The target is the thiamine biosynthesis protein ThiS from Actinomycetes.

Target sequence: MQIVVNGETAQVKDNLTIAQLVAQLYGSDSGFGIAVAIGDDVLKRAQWESTIICDGDKIEILSAVQGG

Starting antibody Fv, numbered sequentially along each chain: VH: QLQLQESGPGLVKPSETLTLTCTVSGGSVFSGFVHWVWIRQPPGKGLEWIGHILYRDITFYNPSLKSRVTVSVDTSKNQFSLKLNSVAATDTALYYCARFEAEGFGTTIEIWGQGTLVTVSS VL: QSALTQPASVSGSPGQSITISCTGTSSEMGDNNFVSWYQQHPGKAPELMIYKNSERPSGVSDRFSGSKSGNTASLTISGLQAEDEADYYCSSNIAGVRYVFGGGTKLTVL

Structure prediction before any mutation:
Amino acid sequence: MQIVVNGETAQVKDNLTIAQLVAQLYGSDSGFGIAVAIGDDVLKRAQWESTIICDGDKIEILSAVQGG
Amino acid sequence: QLQLQESGPGLVKPSETLTLTCTVSGGSVFSGFVHWVWIRQPPGKGLEWIGHILYRDITFYNPSLKSRVTVSVDTSKNQFSLKLNSVAATDTALYYCARFEAEGFGTTIEIWGQGTLVTVSS
Amino acid sequence: QSALTQPASVSGSPGQSITISCTGTSSEMGDNNFVSWYQQHPGKAPELMIYKNSERPSGVSDRFSGSKSGNTASLTISGLQAEDEADYYCSSNIAGVRYVFGGGTKLTVL
Repeated sequence: MQIVVNGETAQVKDNLTIAQLVAQLYGSDSGFGIAVAIGDDVLKRAQWESTIICDGDKIEILSAVQGG
Repeated sequence: QLQLQESGPGLVKPSETLTLTCTVSGGSVFSGFVHWVWIRQPPGKGLEWIGHILYRDITFYNPSLKSRVTVSVDTSKNQFSLKLNSVAATDTALYYCARFEAEGFGTTIEIWGQGTLVTVSS
Repeated sequence: QSALTQPASVSGSPGQSITISCTGTSSEMGDNNFVSWYQQHPGKAPELMIYKNSERPSGVSDRFSGSKSGNTASLTISGLQAEDEADYYCSSNIAGVRYVFGGGTKLTVL
């Protein structure tokens, strides 16, 4: 399926979770200091493992650490 | 020690498809937390990112090439590959494969292949 | 895809310090994006000199330092030596979804 990540088109397999996408992009320690939104909805870190990515999702991944 | 080696044709005719393969030794192409990357450099010119693949099937491509490019992984051969359709003289370049380790929003350890020259000529 | 902007050439004398700039748009060089610097001698693959804006890989001389402020990154080479004569490229890792290289800078040591 096709999704958009930070404005870039990506191809992904079905049943990919937000937790898996973040880990694959940024590595195993990367959940700290990262914020994720789908559309206009910011996801809490606890939602990442249970949130399955859907076709056409527009995902924004940002640093949440200030002064970083 | 982990090493990358590019292989493929040195000469390709215009309008044909270029296929390059990067063989990974001393490690697994099916590794988490890495970006498997293709980069090229036309003779006497700068470096250009072509695209990269994460893990299995997550791919990102240079917008100027995305209509012609495919990057894929073959875990059984421990390889990842570049396919570039409809080549022209401007696709003549030294092609590199690389492995970038992800750490947060950055990368740290980089392993590059030696590069393979591809000439597009009649 | 436009390259990041670098000066085409820079020169310096042995023992001097020089700085190479790398500038992009806010989408290319923003807070979520990390800059790397590469040295390339003729006929060789690029070698990573700086990653994550300012970190040096093991084995890279502390004469090389990097910084980033706003949409501009800088590579500074102190104590310039003849072997520093090479092409230098910056790159931006745009949150893991895109990489963009600079156009390159030829450093001449006079």

All structures and binding changes described here come from computational prediction, not from measurement.

For binding to the target, light-chain A95Y is predicted to be highly beneficial. The alanine in CDR-L3 offers only a hydrogen bond from its backbone to target Y26. Tyrosine keeps that bond and also rests against target N6, although heavy-chain F105 loses contact with target L62. The gain probably comes from the larger side chain covering surface that a methyl group cannot reach. This mutant becomes the current lead.

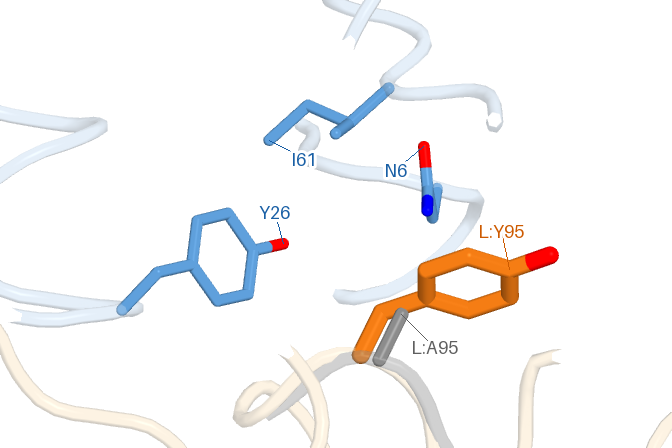
Light-chain A95Y beside target N6, Y26 and I61, with the old side chain in gray, the new one in orange and target residues in blue. Here and below, any dashes link polar atoms that lie close in one sampled model; the text follows the consensus of the predictions, so the two can differ.

The next mutant carries heavy-chain F105G, and its predicted affinity worsens sharply. In CDR-H3, the phenylalanine lies against target Y26, I34, I61 and S63, a largely hydrophobic patch. Glycine gives up that packing and makes only a backbone hydrogen bond with Y26, while light-chain Y95 loses its own bond to that target residue. New light-chain contacts with target I61 and L25 apparently cannot replace the ring, so F105 stays.

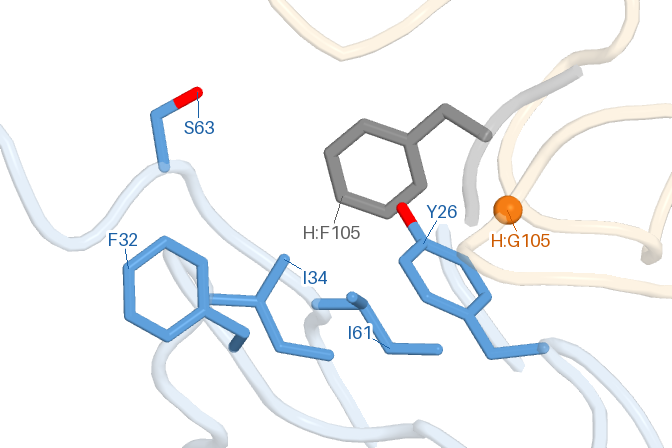
Heavy-chain F105G with target Y26, F32, I34, I61 and S63.

Light-chain N32D is computed to be affinity-preserving. In the current lead, this CDR-L1 asparagine only grazes target S63, whereas aspartate sits against it and hydrogen-bonds to its backbone. Elsewhere, packing is gained at target L25, I61 and L62 and lost between heavy-chain I58 and target Q24. Extra contacts need not add up to a benefit, and the mutation is not kept.

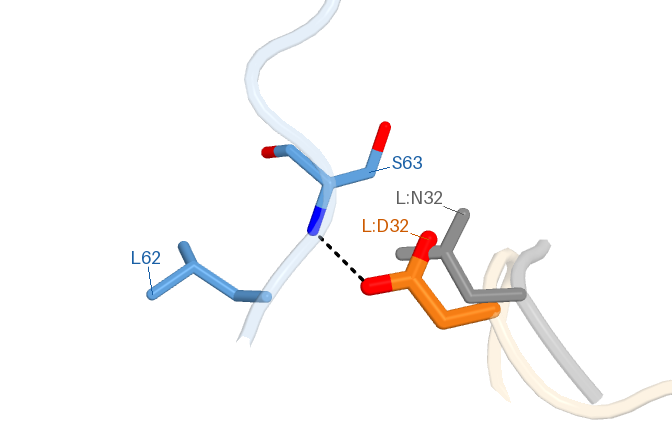
Light-chain N32D with target L62 and S63.

Heavy-chain F30D and G32E are made together with light-chain N53D, and the predicted outcome is an improvement in binding. The CDR-H1 glycine hardly reaches target Q24, but glutamate hydrogen-bonds to it, as does the backbone of neighboring heavy-chain F33. Meanwhile, the salt bridge from heavy-chain D57 to target K13 is lost. The other mutated positions, in CDR-H1 and CDR-L2, have no lasting contact before or after. The bonds to Q24 are a plausible explanation, though no single mutation can be credited. All three enter the current lead.

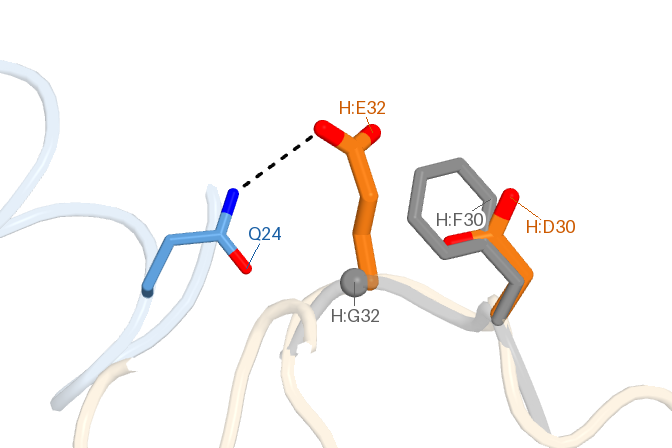
Heavy-chain G32E and F30D with target Q24.

Compared with the current lead, heavy-chain R56Y is predicted to enhance affinity. The CDR-H2 arginine has no settled contact with the target, while tyrosine lies against target L16, Q20 and Q24. The salt bridge between heavy-chain D57 and target K13 also returns. A neutral ring probably suits this uncharged surface better than a flexible cation, and removing a positive charge near the target lysine may help too. Y56 is carried forward.

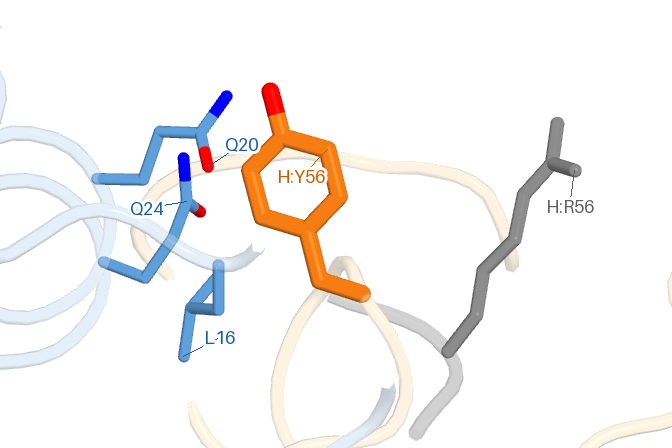
Heavy-chain R56Y with target L16, Q20 and Q24, the old binder laid onto the new pose.

Bearing heavy-chain F33Y, the antibody is expected to bind with about the same strength. Either ring at this CDR-H1 position covers target A23, Q24, G27 and S28, and the backbone hydrogen bond to Q24 persists. The added hydroxyl finds no new partner, which suggests that the shared ring does the work. The current lead keeps F33.

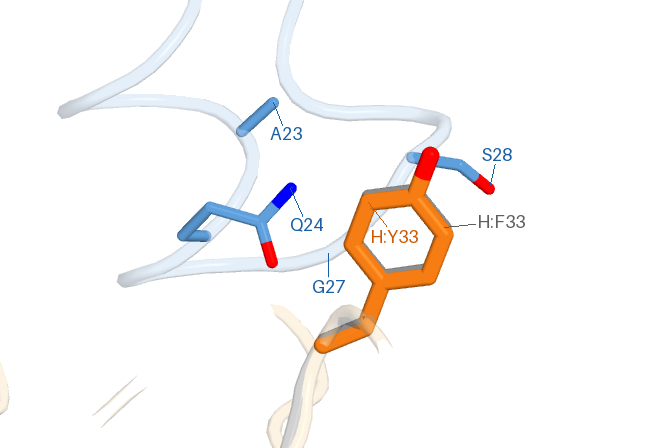
Heavy-chain F33Y with target A23, Q24, G27 and S28.

For binding, the combination of heavy-chain F60E and G104V with light-chain V97K is predicted to be highly detrimental. In the current lead, F60 in CDR-H2 covers target V5, A10 and L25, and V97 in CDR-L3 meets target V5, E8 and L25. G104 in CDR-H3 uses its backbone to hydrogen-bond with target Y26 and S30. The mutant cannot be placed reliably on the target, so its contacts are unknown. Burying charges on a nonpolar patch is likely to be costly, and valine may strain a loop shaped by glycine. None of these mutations is kept.

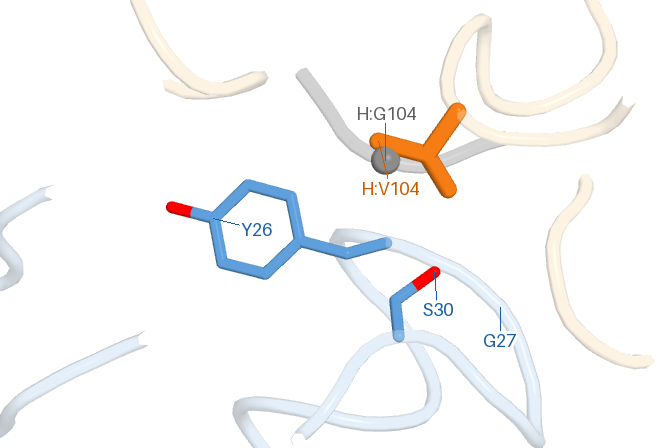
Heavy-chain G104V with target Y26, G27 and S30, the mutant laid onto the earlier design's pose.

Next come heavy-chain T108S and I109G with light-chain F34Y, and predicted affinity is maintained. Neither the CDR-H3 pair nor the CDR-L1 residue engages the target consistently, before or after mutation. That probably explains why even the loss of an isoleucine side chain is tolerated here. The current lead is unchanged.

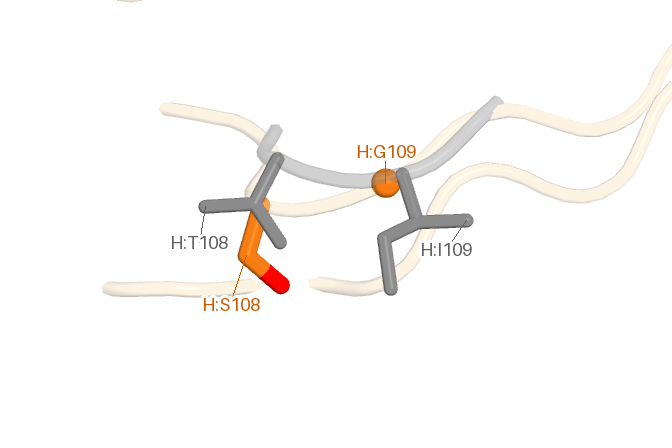
Heavy-chain T108S and I109G, with no target residue close enough to draw.

The mutant combining heavy-chain I58N with light-chain N32Q and Y95F is computed to be strongly affinity-lowering. I58 in CDR-H2 nestles among target V12, L16, L21 and Q24. Asparagine keeps V12 and hydrogen-bonds to target Q24 and the K13 backbone, but lets go of the leucines, and heavy-chain E32 and F33 lose their bonds to Q24. On the light chain, Q32 engages target L62 and S63, and F95 retains the tyrosine's contacts. Lost hydrophobic packing and disturbed bonding around Q24 are likely causes, although the mutations are not tested separately. The mutant is set aside.

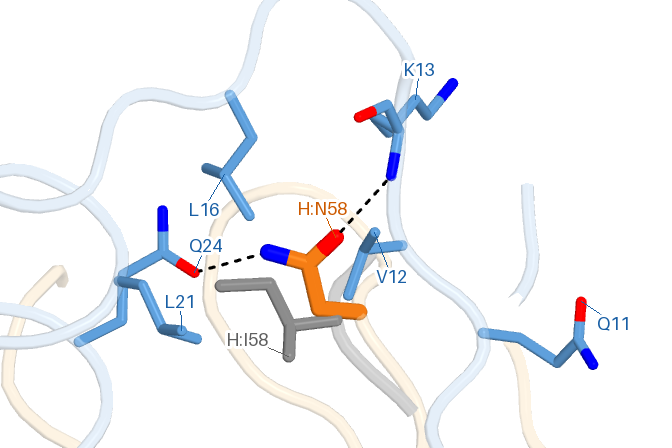
Heavy-chain I58N with target Q11, V12, K13, L16, L21 and Q24.

Heavy-chain L54N and I109T are introduced with light-chain Y95N, and the predicted outcome is a steep decline in binding. In CDR-H2, L54 leans on target Q24 and L25, while asparagine offers only a hydrogen bond to the Q24 backbone. Light-chain N95 still touches target N6 and bonds through its backbone to N6 and Y26, but light-chain V97 loses target V5 and L25. Heavy-chain position 109 still has no stable contact. Polar bonds again seem a poor exchange for nonpolar packing, though the blame cannot be divided. The current lead stands.

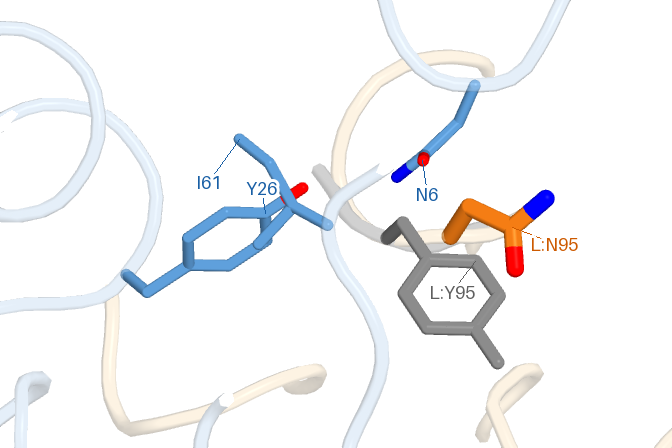
Light-chain Y95N with target N6, Y26 and I61.

Relative to the current lead, heavy-chain L54I, Y55D and F60E together are predicted to reduce affinity greatly. The original CDR-H2 residues jointly cover target V5, A10, Q24 and L25. No trustworthy bound arrangement emerges for the mutant, so any explanation is tentative. It puts carboxylates where aromatic rings lay against uncharged residues. F60E also appears in the earlier mutant that could not be placed, which makes it a suspect without isolating it. These mutations are dropped.

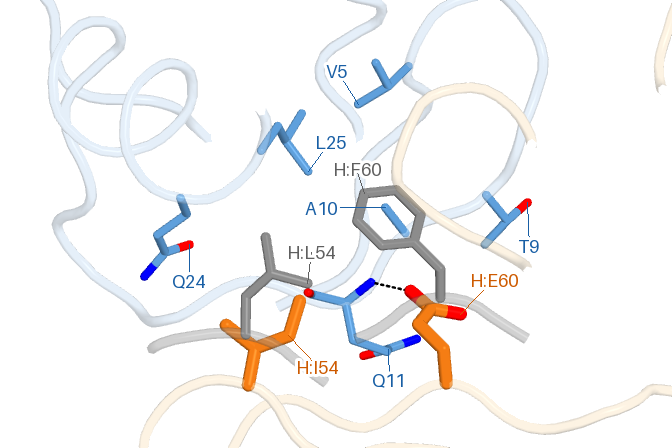
Heavy-chain F60E and L54I with target V5, T9, A10, Q11, Q24 and L25.

With heavy-chain Y56L, the antibody is expected to bind about as strongly as before. Leucine keeps the tyrosine's contacts with target L16 and Q20 but not Q24, and heavy-chain H35 no longer presses against target L25. Since leucine matches tyrosine, and tyrosine outperforms arginine, the position seems to favor a hydrophobic side chain without needing a ring. Y56 remains.

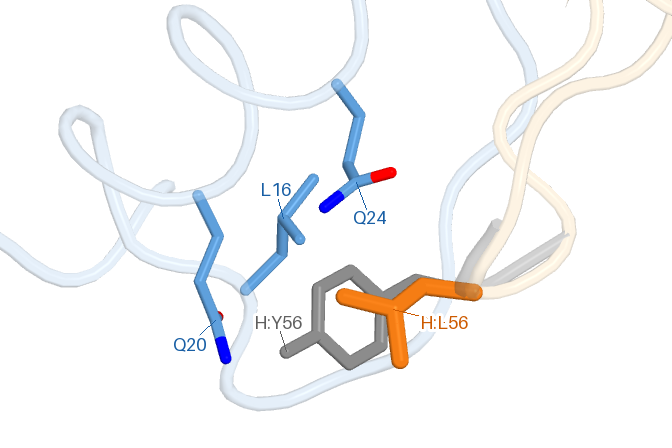
Heavy-chain Y56L with target L16, Q20 and Q24.

For binding to the target, heavy-chain T59K is predicted to be neutral. This CDR-H2 residue pairs with target Q11 through a backbone-to-backbone hydrogen bond, which survives the change of side chain. Lysine adds packing against Q11, but heavy-chain D57 loses its salt bridge to target K13. These effects may cancel, or each may be small. The current lead retains T59.

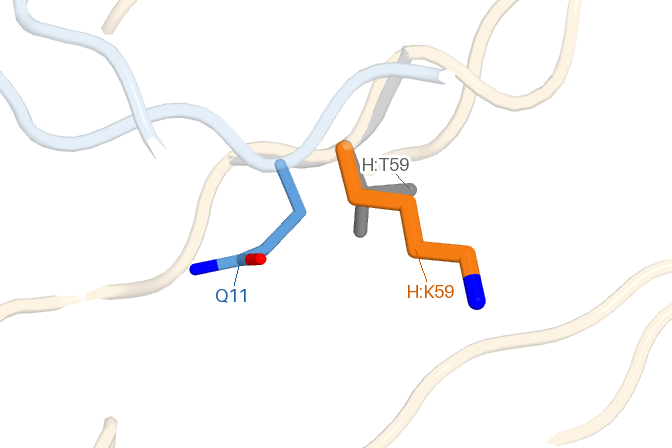
Heavy-chain T59K with target Q11.

Another mutant carries heavy-chain D57L, A102I and G104L, and its modelled affinity is far worse. Leucine at CDR-H2 position 57 cannot form the salt bridge to target K13 and only brushes target Q11. In CDR-H3, I102 touches target Y26 as alanine does, while L104 keeps the backbone bond to Y26 but loses the one to target S30. Heavy-chain H35 shifts its hydrogen bond from the backbone of target L25 to that of Q24, and heavy-chain F105 loses target S63. Other mutants lose the salt bridge without a net penalty, so crowding in CDR-H3 is a reasonable, if unproven, explanation. None of the three is adopted.

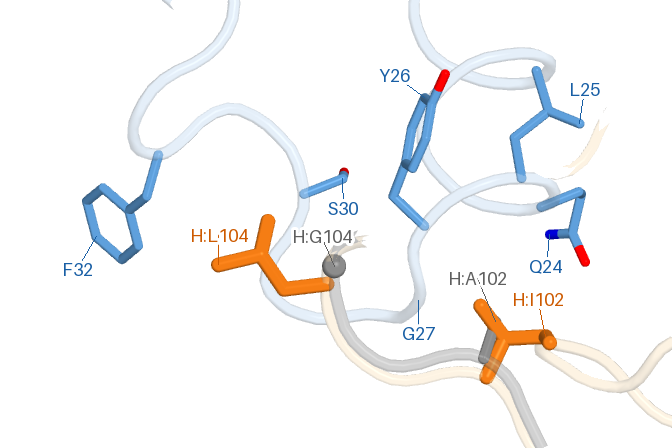
Heavy-chain A102I and G104L with target Q24, L25, Y26, G27, S30 and F32.

Heavy-chain E32H is modelled as affinity-preserving. Like glutamate, histidine at this CDR-H1 position rests against target Q24 and hydrogen-bonds to it. A glutamine amide can both donate and accept hydrogen bonds, so a polar partner with enough reach may suffice, with no need for a negative charge. E32 stays in the current lead.

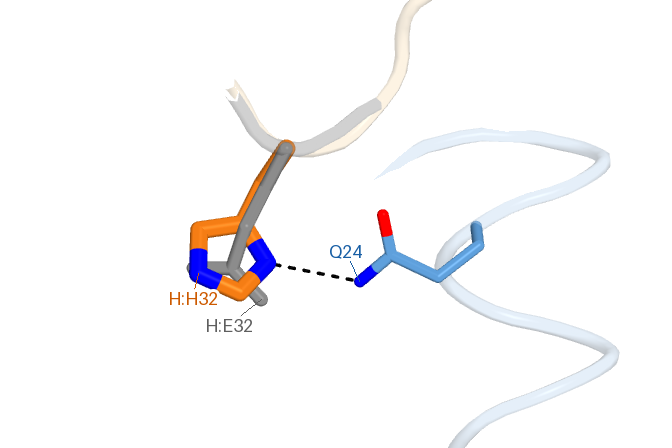
Heavy-chain E32H with target Q24.

Heavy-chain Y55L is introduced, and the predicted outcome is essentially no change in binding. Tyrosine and leucine both lie against target Q24 from CDR-H2, suggesting that this contact needs some bulk but neither the ring nor its hydroxyl. The mutation is not carried forward.

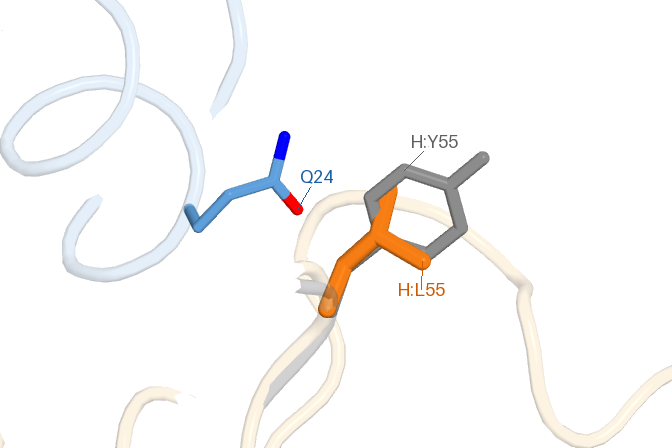
Heavy-chain Y55L with target Q24.

The best design overall combines heavy-chain F30D, G32E and R56Y with light-chain N53D and A95Y. It is predicted to bind far better than the starting antibody, and its interface is modelled with confidence.

Final sequence: VH: QLQLQESGPGLVKPSETLTLTCTVSGGSVDSEFVHWVWIRQPPGKGLEWIGHILYYDITFYNPSLKSRVTVSVDTSKNQFSLKLNSVAATDTALYYCARFEAEGFGTTIEIWGQGTLVTVSS VL: QSALTQPASVSGSPGQSITISCTGTSSEMGDNNFVSWYQQHPGKAPELMIYKDSERPSGVSDRFSGSKSGNTASLTISGLQAEDEADYYCSSNIYGVRYVFGGGTKLTVL

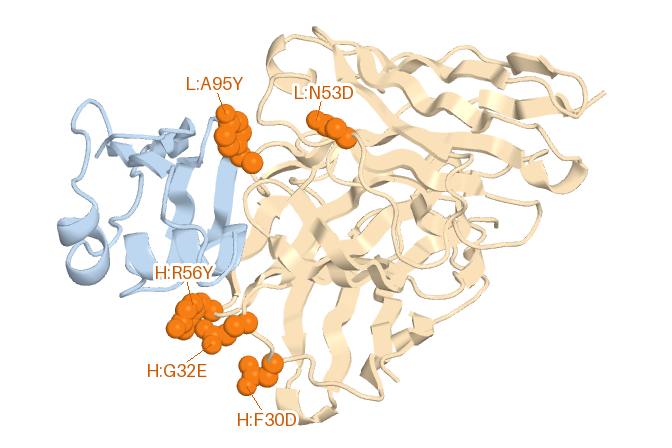
The whole final complex, with the target in pale blue, the antibody in pale orange and the side chains that differ from the start as orange spheres.

The predictions favor a binder that covers this target's nonpolar patches. The clearest evidence, from single mutations, supports phenylalanine at heavy-chain 105 against target Y26, I34 and I61, tyrosine at light-chain 95 beside target N6, and tyrosine or leucine at heavy-chain 56 against target L16 and Q20. Combined mutants suggest also keeping heavy-chain L54, I58 and F60 and light-chain V97 hydrophobic, over the surface that includes target V5, V12, L21 and L25.

Around target Q24, the predictions accept glutamate or histidine at heavy-chain 32, phenylalanine or tyrosine at 33, and tyrosine or leucine at 55. They appear to prefer small residues at heavy-chain 102 and 104, where the loop runs close to target Y26. The best design's salt bridges join heavy-chain D57 to target K13 and light-chain R98 to target E8, though the first seems dispensable and the second is untested. The changes to avoid, as far as these predictions go, are removing the heavy-chain F105 ring, crowding CDR-H3 with bulky side chains, and replacing hydrophobic contacts with charged or polar residues, even when those bring new hydrogen bonds.